# Changing a nanobody against FliT

Our target was the bacterial flagellar protein FliT.

Target sequence: MREQEFEGKKSDVRMFEYLELRSSVLINEVNQLLTRLRQEACTGLEWRRVCERLEAKQQELELLFSEIRAEIVLAAEENASRERMMRHLELTVGNILHS

Starting nanobody, numbered sequentially along the chain: QVQLQESGGGLVQAGGSLRLSCAASGRTISNSPVGWFRKAPGKEREFVAAINGLSGSLYYADSVKGRFAFSRDNAKNTVYLQMNSLKPEDTAVYYCVALVQIPIPGFGSVVRLYWGQGTQVTVSS

Modelled complex:
Amino acid sequence: MREQEFEGKKSDVRMFEYLELRSSVLINEVNQLLTRLRQEACTGLEWRRVCERLEAKQQELELLFSEIRAEIVLAAEENASRERMMRHLELTVGNILHS
Amino acid sequence: QVQLQESGGGLVQAGGSLRLSCAASGRTISNSPVGWFRKAPGKEREFVAAINGLSGSLYYADSVKGRFAFSRDNAKNTVYLQMNSLKPEDTAVYYCVALVQIPIPGFGSVVRLYWGQGTQVTVSS
Repeated sequence: MREQEFEGKKSDVRMFEYLELRSSVLINEVNQLLTRLRQEACTGLEWRRVCERLEAKQQELELLFSEIRAEIVLAAEENASRERMMRHLELTVGNILHS
Repeated sequence: QVQLQESGGGLVQAGGSLRLSCAASGRTISNSPVGWFRKAPGKEREFVAAINGLSGSLYYADSVKGRFAFSRDNAKNTVYLQMNSLKPEDTAVYYCVALVQIPIPGFGSVVRLYWGQGTQVTVSS
């Protein structure tokens, strides 16, 4: 059974959905950059640009990880169910950054 | 977690040769795009050579074509850059980079970019 609602206030639900969406968009953009390198003969300029964009996207993921961790602190004070959901998202993004 | 370790740099006279190695640990890079970049003081990081993961196609900067050769040894999880006919303008710190696909349960897979620590190449006249 999928959880379709988060416990807590309406603003708390929007923050989780926002952070989850941002995570998914960033992950997808990173995968698209790899696809370009695998599918096309690439010039050195394209290699440089892909590497620069990947570094930028990894920095964005690091900032997002910080935001998720901050929300976990807030959730831990107010709502155990929300804390659990945010920790799952934290693990997902953390695995990307640190694996 | 992936770590890349470059080796093989050093001091060499113009016209000489060096072979750089980039050994990966933690995960295989056999299907990953892998590249070499170099950074000289006062210059931006410059693409040198790369291999596409599955196809094995090789790409070189114009400044190194015919002098440098990229190769991969999947059994040792290592790539190499053979540098021949070295010139003083090849002096730089050389970095390898790998774009590694990592499976993430519940999300599919993602690509991470890993850089090595760099190895210094100095070509004297």

Every structure and binding effect here was computed, and none was measured.

## Pro33Gly and Phe107Asp

We began with binder Pro33, in CDR1, which rested against target Leu34, Leu37 and Trp47, and binder Phe107, in CDR3, which met target Ile27 and Thr92. After Pro33Gly and Phe107Asp, the binder was predicted to hold on more loosely than the starting design, which remained our reference. No reliable pose emerged, but both changes plausibly removed useful hydrophobic surface.

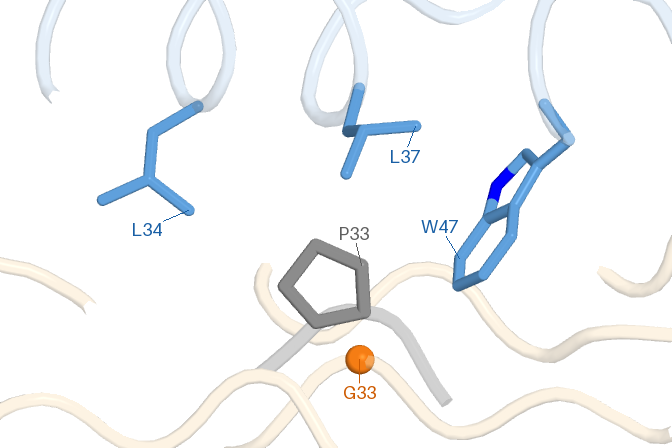
Pro33Gly beside target Leu34, Leu37 and Trp47, with the old side chain gray, the new residue orange and the target's residues blue. Here and below, any dashes link polar atoms that lie close in one sampled model; the text counts only contacts that most of the models share.

## Asn52Asp, Tyr59Ala and Val110Ile

In CDR2, Asn52 hydrogen-bonded to the target's Leu37 backbone and Tyr59 covered target Ala41 and Cys42. In CDR3, Val110 met target Ile27 and Ile96. The three changes seemed to leave predicted affinity intact and were not kept. Ile110 retained both partners, while Asp52 and Ala59 only grazed the target, so the CDR2 contacts were perhaps dispensable or their loss offset.

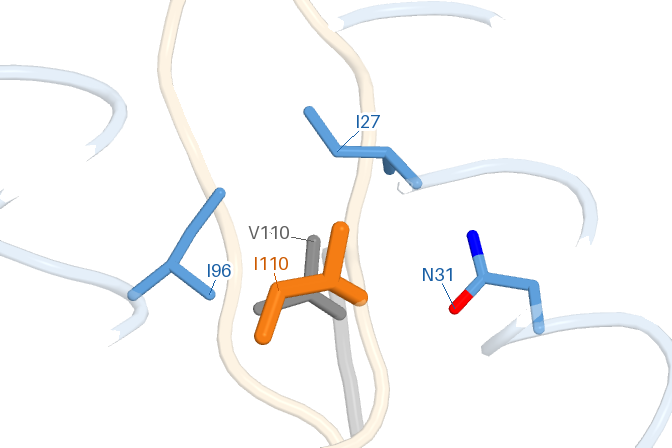
Val110Ile with target Ile27, Asn31 and Ile96.

## Gln101Val and Leu113Asn

Binder Gln101 hydrogen-bonded to target Arg38. Leu113, also in CDR3, lay against target Cys51, Leu54 and Glu55, its backbone bonding to Gln58. Changing both yielded a binder expected to grip about as firmly, so the reference stayed. Val101 made little contact, but Asn113 still met target Leu54 and hydrogen-bonded to the Cys51 backbone, possibly compensating.

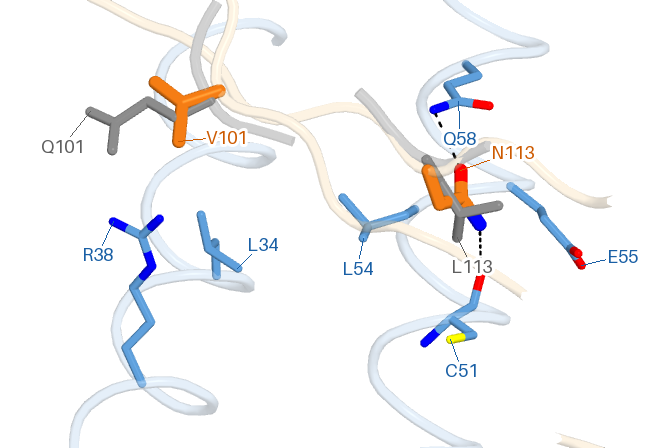
Leu113Asn and Gln101Val with target Arg38, Cys51 and Leu54.

## Val110Ile and Arg112Leu

Binder Val110 touched target Ile27 and Ile96, while binder Arg112 leaned on target Ile96 and Leu97 and hydrogen-bonded to their backbones. With Val110Ile and Arg112Leu, the complex was predicted to form more readily, and this variant became the reference.

Ile110 now met target Val30 and Ile96, and Leu112 met target Gln58 and Ile96. Burying hydrophobic side chains may have outweighed the lost hydrogen bonds, though neither change was tested alone.

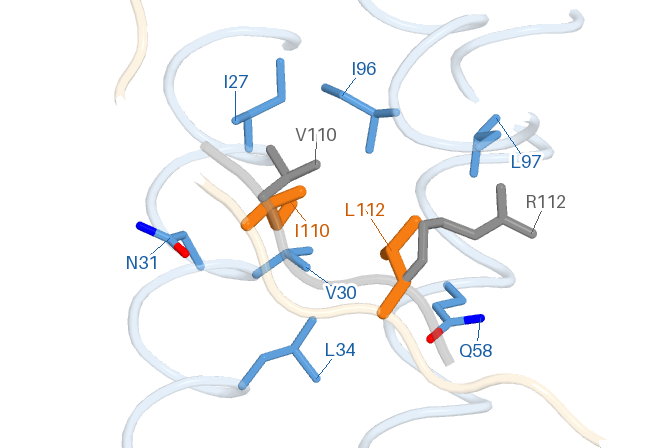
Arg112Leu and Val110Ile with target Val30, Gln58, Ile96 and Leu97.

## Asn52Lys and Leu113Ile

In this reference, binder Asn52 bonded to the target's Cys42 backbone, and binder Leu113 still covered target Cys51, Leu54 and Glu55. The Asn52Lys and Leu113Ile variant was essentially no different in predicted binding and was set aside. Lys52 bonded to the target's Glu40 backbone instead, and Ile113 kept leucine's partners, which probably explained the tolerance.

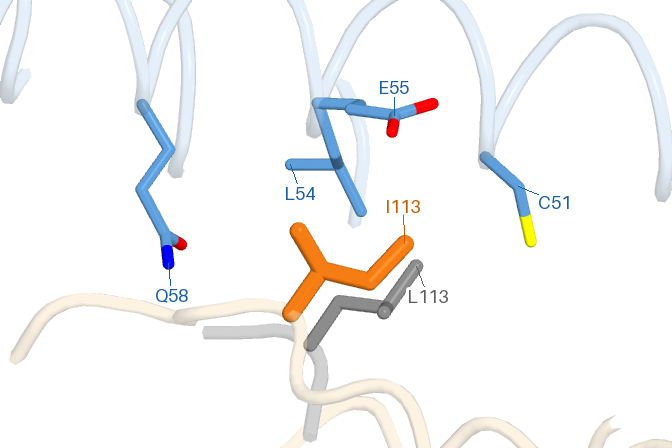
Leu113Ile with target Cys51, Leu54, Glu55 and Gln58.

## Val34Leu and Tyr59Gln

Binder Val34 brushed target Trp47, while binder Tyr59 met target Thr43 and Gly44 and bonded to the Cys42 backbone. After both changes, the modelled binder held on about as tightly as the reference, which stayed. Binder Leu34 remained marginal and Gln59 still reached target Cys42, suggesting that this target loop did not require an aromatic partner.

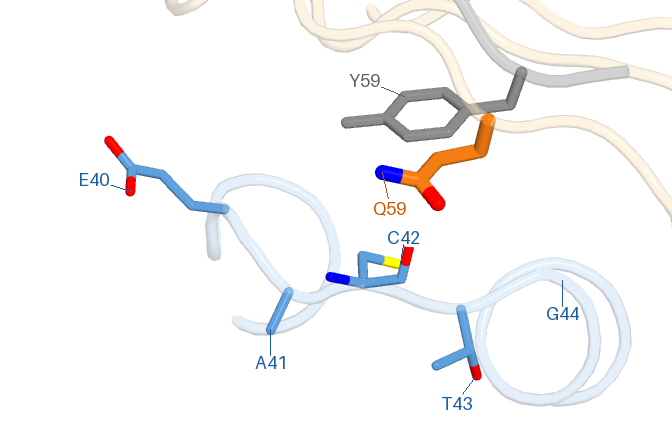
Tyr59Gln beside the target stretch from Glu40 to Gly44.

## Asn31Asp and Leu113His

Binder Asn31 bonded through its backbone to target Arg38, and binder Leu113 sat on the target helix bearing Cys51 and Leu54. Asn31Asp with Leu113His seemed to diminish predicted affinity sharply, and both were dropped. The binder could not be placed reliably; histidine's rigid, polar ring may have fitted that helix poorly.

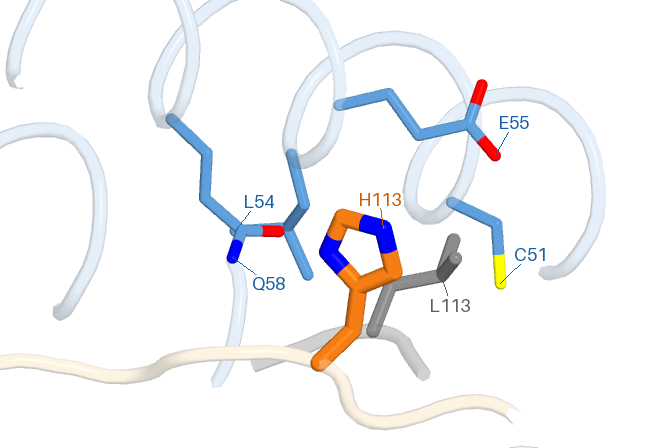
Leu113His with target Cys51, Leu54, Glu55 and Gln58.

## Leu99Thr and Ile102Pro

Within CDR3, Leu99 contacted target Trp47 and Leu54, while Ile102 skimmed target Ser99. These changes yielded a binder predicted to grip less firmly, so the reference stood. The pose was uncertain, but the smaller, polar threonine might have underfilled a hydrophobic patch, or proline might have distorted the loop.

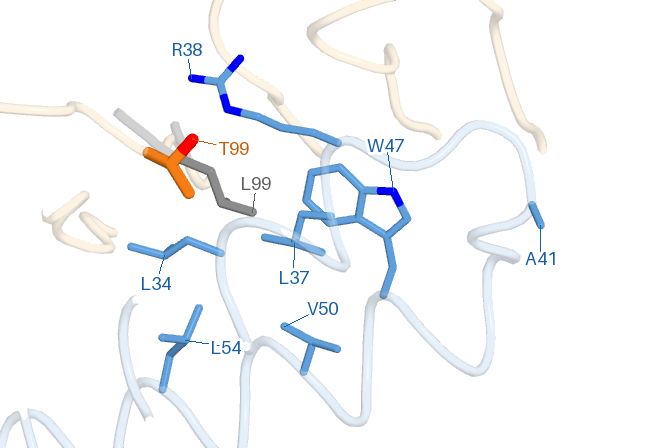
Leu99Thr with target Leu37, Trp47 and Leu54.

## Pro33Trp, Asn52Leu and Ile104Arg

Here binder Pro33 lay against target Arg38, Ala41 and Trp47, binder Asn52 against target Cys42, and binder Ile104 against target Ile96. Upon the triple change, the complex was expected to form far less readily, and the variant was discarded. Without a trustworthy pose, crowding by the bulky tryptophan was only one possible cause, alongside a lost hydrogen bond and a new charge.

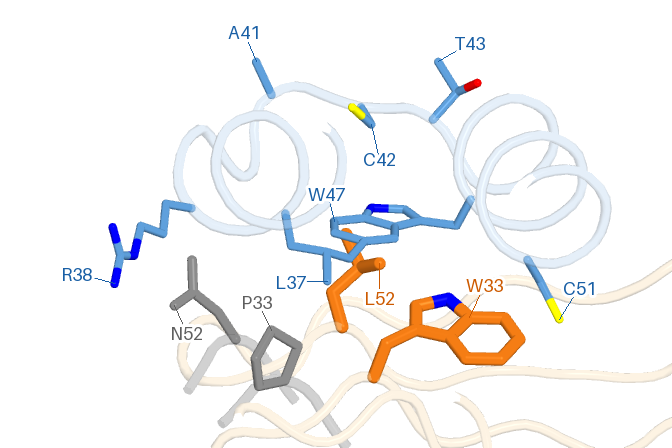
Pro33Trp and Asn52Leu with target Arg38, Ala41, Cys42 and Trp47.

## Leu112Ile and Leu113Ala

Binder Leu112 touched target Gln58 and Ile96, and its neighbor Leu113 covered target Cys51, Leu54 and Glu55. The Leu112Ile and Leu113Ala variant was a weaker predicted binder than the reference and was not retained. Its contacts were unresolved, though alanine was plausibly too short to reach across the helix.

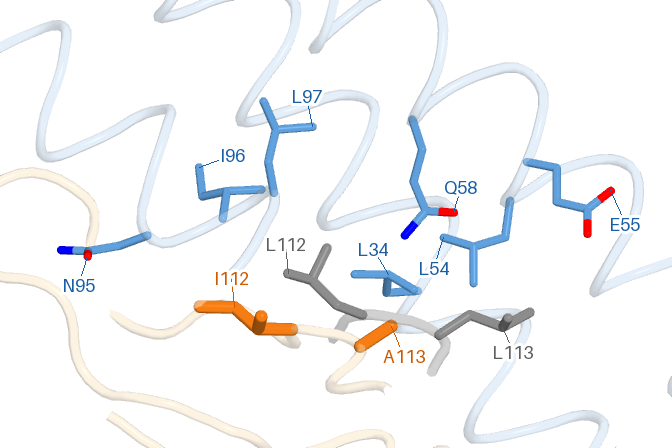
Leu113Ala and Leu112Ile with target Leu54, Glu55, Gln58 and Ile96.

## Val34Pro and Ile110Thr

Binder Val34 hardly reached target Trp47, whereas binder Ile110 nestled against target Val30 and Ile96. After Val34Pro and Ile110Thr, the binder was predicted to hold on far more loosely, and the reference stayed. No dependable structure resulted. Proline could have disrupted the strand supporting CDR1, or threonine's hydroxyl could have been costly to bury.

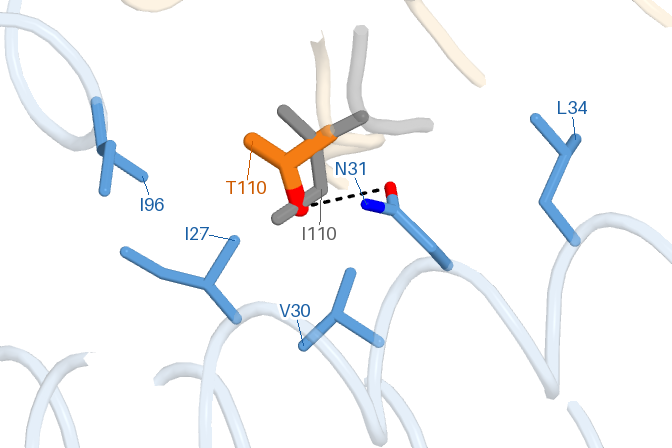
Ile110Thr with target Ile27, Val30 and Ile96.

## Asn31Asp and Val34Thr

Binder Asn31 offered its backbone to target Arg38, and binder Val34 lay at the fringe of target Trp47. Changing them seemed to leave computed affinity intact, and neither change was kept. Asp31 preserved the backbone bond, and Thr34 stayed peripheral. This tolerance pointed to histidine as the likelier problem in the earlier pairing of Asn31Asp with Leu113His.

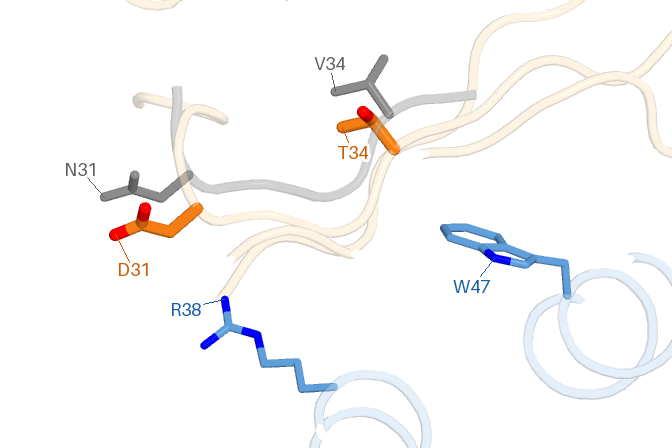
Asn31Asp and Val34Thr with target Arg38 and Trp47.

## Asn31Tyr, Leu99Glu and Leu113Lys

Binder Asn31 bonded to target Arg38, while binder Leu99 and Leu113 both pressed on target Leu54. Replacing all three yielded a binder expected to grip far less firmly, and it was dropped. Its placement was unreliable, but burying charges where two leucines had been would probably carry a steep cost in lost hydration.

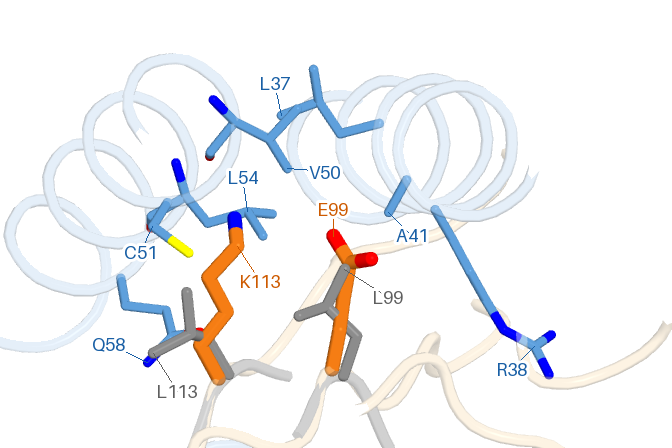
Leu113Lys and Leu99Glu, laid onto the reference's pose, with target Leu37, Cys51, Leu54 and Gln58.

## Ser55Thr and Leu99Ile

Ser55, in CDR2, had no consistent target partner, while binder Leu99 touched target Trp47 and Leu54. With Ser55Thr and Leu99Ile, the complex was predicted to form far more readily, and this became the reference.

Ile99 kept both partners and added target Leu37, whereas Thr55 merely brushed target Glu40. Binder Pro33 also regained target Leu37, and binder Leu54 met target Arg38. Isoleucine, which branches closer to the backbone, may have fitted this hydrophobic patch more snugly, although its effect was not separated from threonine's.

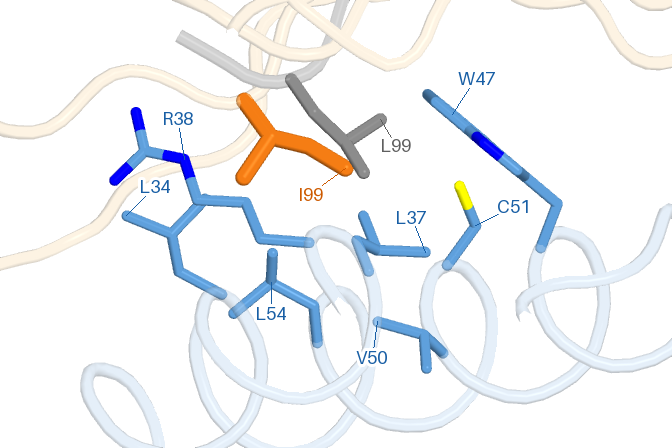
Leu99Ile with target Leu37, Trp47 and Leu54.

## Tyr59Arg, Pro105Ala and Phe107Tyr

Binder Tyr59 now rested on target Cys42 and Trp47. In CDR3, Pro105 grazed target His88 and Phe107 met target Leu89. The triple variant was a stronger predicted binder and took over as the reference.

Arg59 hydrogen-bonded to the backbones of target Glu40 and Cys42, while Ala105 and Tyr107 made no lasting contact. Arginine's reach and hydrogen-bond donors plausibly suited that loop's carbonyls, but indirect help from the CDR3 changes could not be excluded.

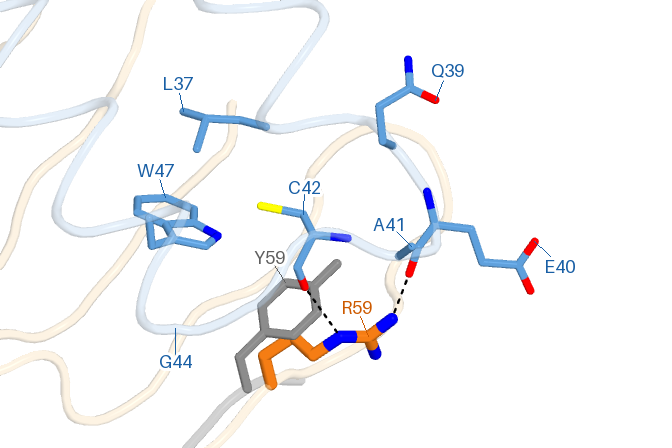
Tyr59Arg with target Glu40, Cys42 and Trp47.

## Pro33Asn, Arg59Phe and Ile110Trp

Binder Pro33 contacted target Leu34, Leu37 and Trp47, binder Arg59 bonded to target Glu40 and Cys42, and binder Ile110 touched target Ile27. After these changes, the modelled binder held on far more loosely, so the reference stood.

Trp110 spread across target Leu26, Ile27, Val30, Leu61 and Ile96. Yet Asn33 kept only target Trp47, Phe59 touched target Cys42 without hydrogen bonds, and binder Val111 lost its backbone bond to target Asn31. Broader contact at one position apparently could not repay the losses elsewhere.

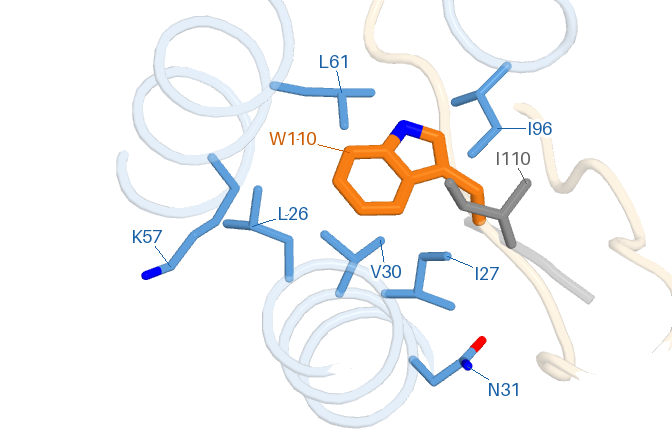
Ile110Trp with target Leu26, Ile27, Val30, Leu61 and Ile96.

## Ala50Val and Ser109Gly

Ala50, in CDR2, sat against target Trp47, and Ser109, in CDR3, bonded through its backbone to target Asn31. Ala50Val with Ser109Gly seemed to diminish predicted affinity greatly, and neither was kept. No convincing pose was available to explain this. Valine may have crowded the tryptophan, or glycine may have loosened the loop.

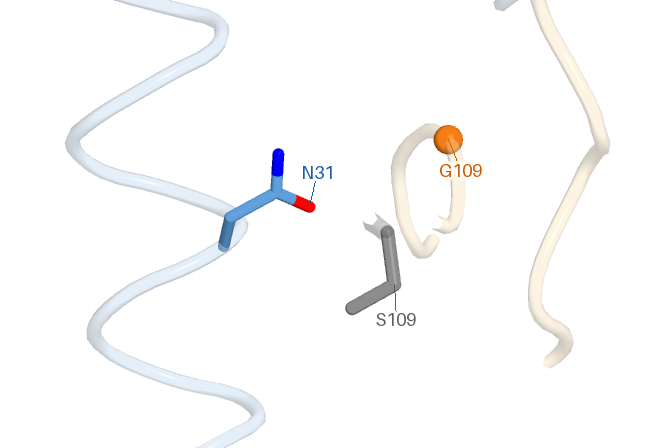
Ser109Gly with target Asn31.

## The changes carried forward

The best design combined Ser55Thr, Tyr59Arg, Leu99Ile, Pro105Ala, Phe107Tyr, Val110Ile and Arg112Leu. It was predicted to bind far better than the start, with moderate confidence in its modelled interface.

Final sequence: QVQLQESGGGLVQAGGSLRLSCAASGRTISNSPVGWFRKAPGKEREFVAAINGLTGSLRYADSVKGRFAFSRDNAKNTVYLQMNSLKPEDTAVYYCVAIVQIPIAGYGSIVLLYWGQGTQVTVSS

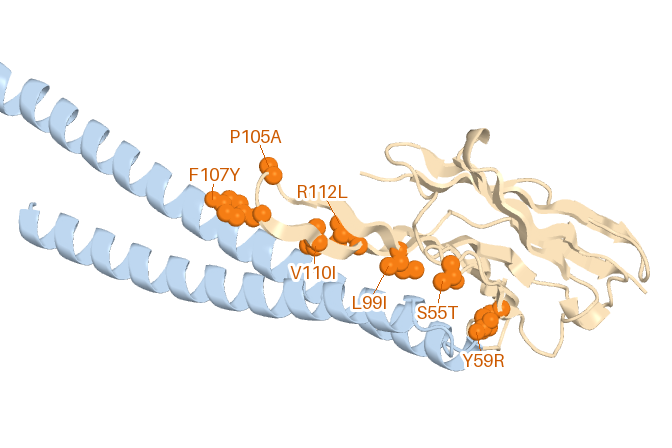
The final complex, with the target pale blue, the binder pale orange and side chains that differ from the start as orange spheres.

So what did FliT want from a binder? The predictions favored hydrophobic cover around target Leu34, Leu37, Trp47 and Leu54, supplied by binder Pro33, Phe37, Phe47, Ala50 and Ile99, together with an aliphatic run from binder Ile110 to Leu113.

Polar contacts surrounded that core. Binder Arg59 reached the target's Glu40 and Cys42 backbones, and binder Arg45 and Trp115 engaged target Glu55. The binder's backbone bonded to target Arg38 from position 31, to target Asn31 from 109 and 111, and to target Gln58 from 113.

Because changes came in groups, the warnings were tentative. The predictions favored keeping binder Pro33, Ala50 and Ser109, and avoiding proline at 34, polar or charged residues at 99, and threonine or tryptophan at 110. At 113 they tolerated isoleucine and asparagine, both close to leucine in size, but disfavored variants carrying alanine, histidine or lysine.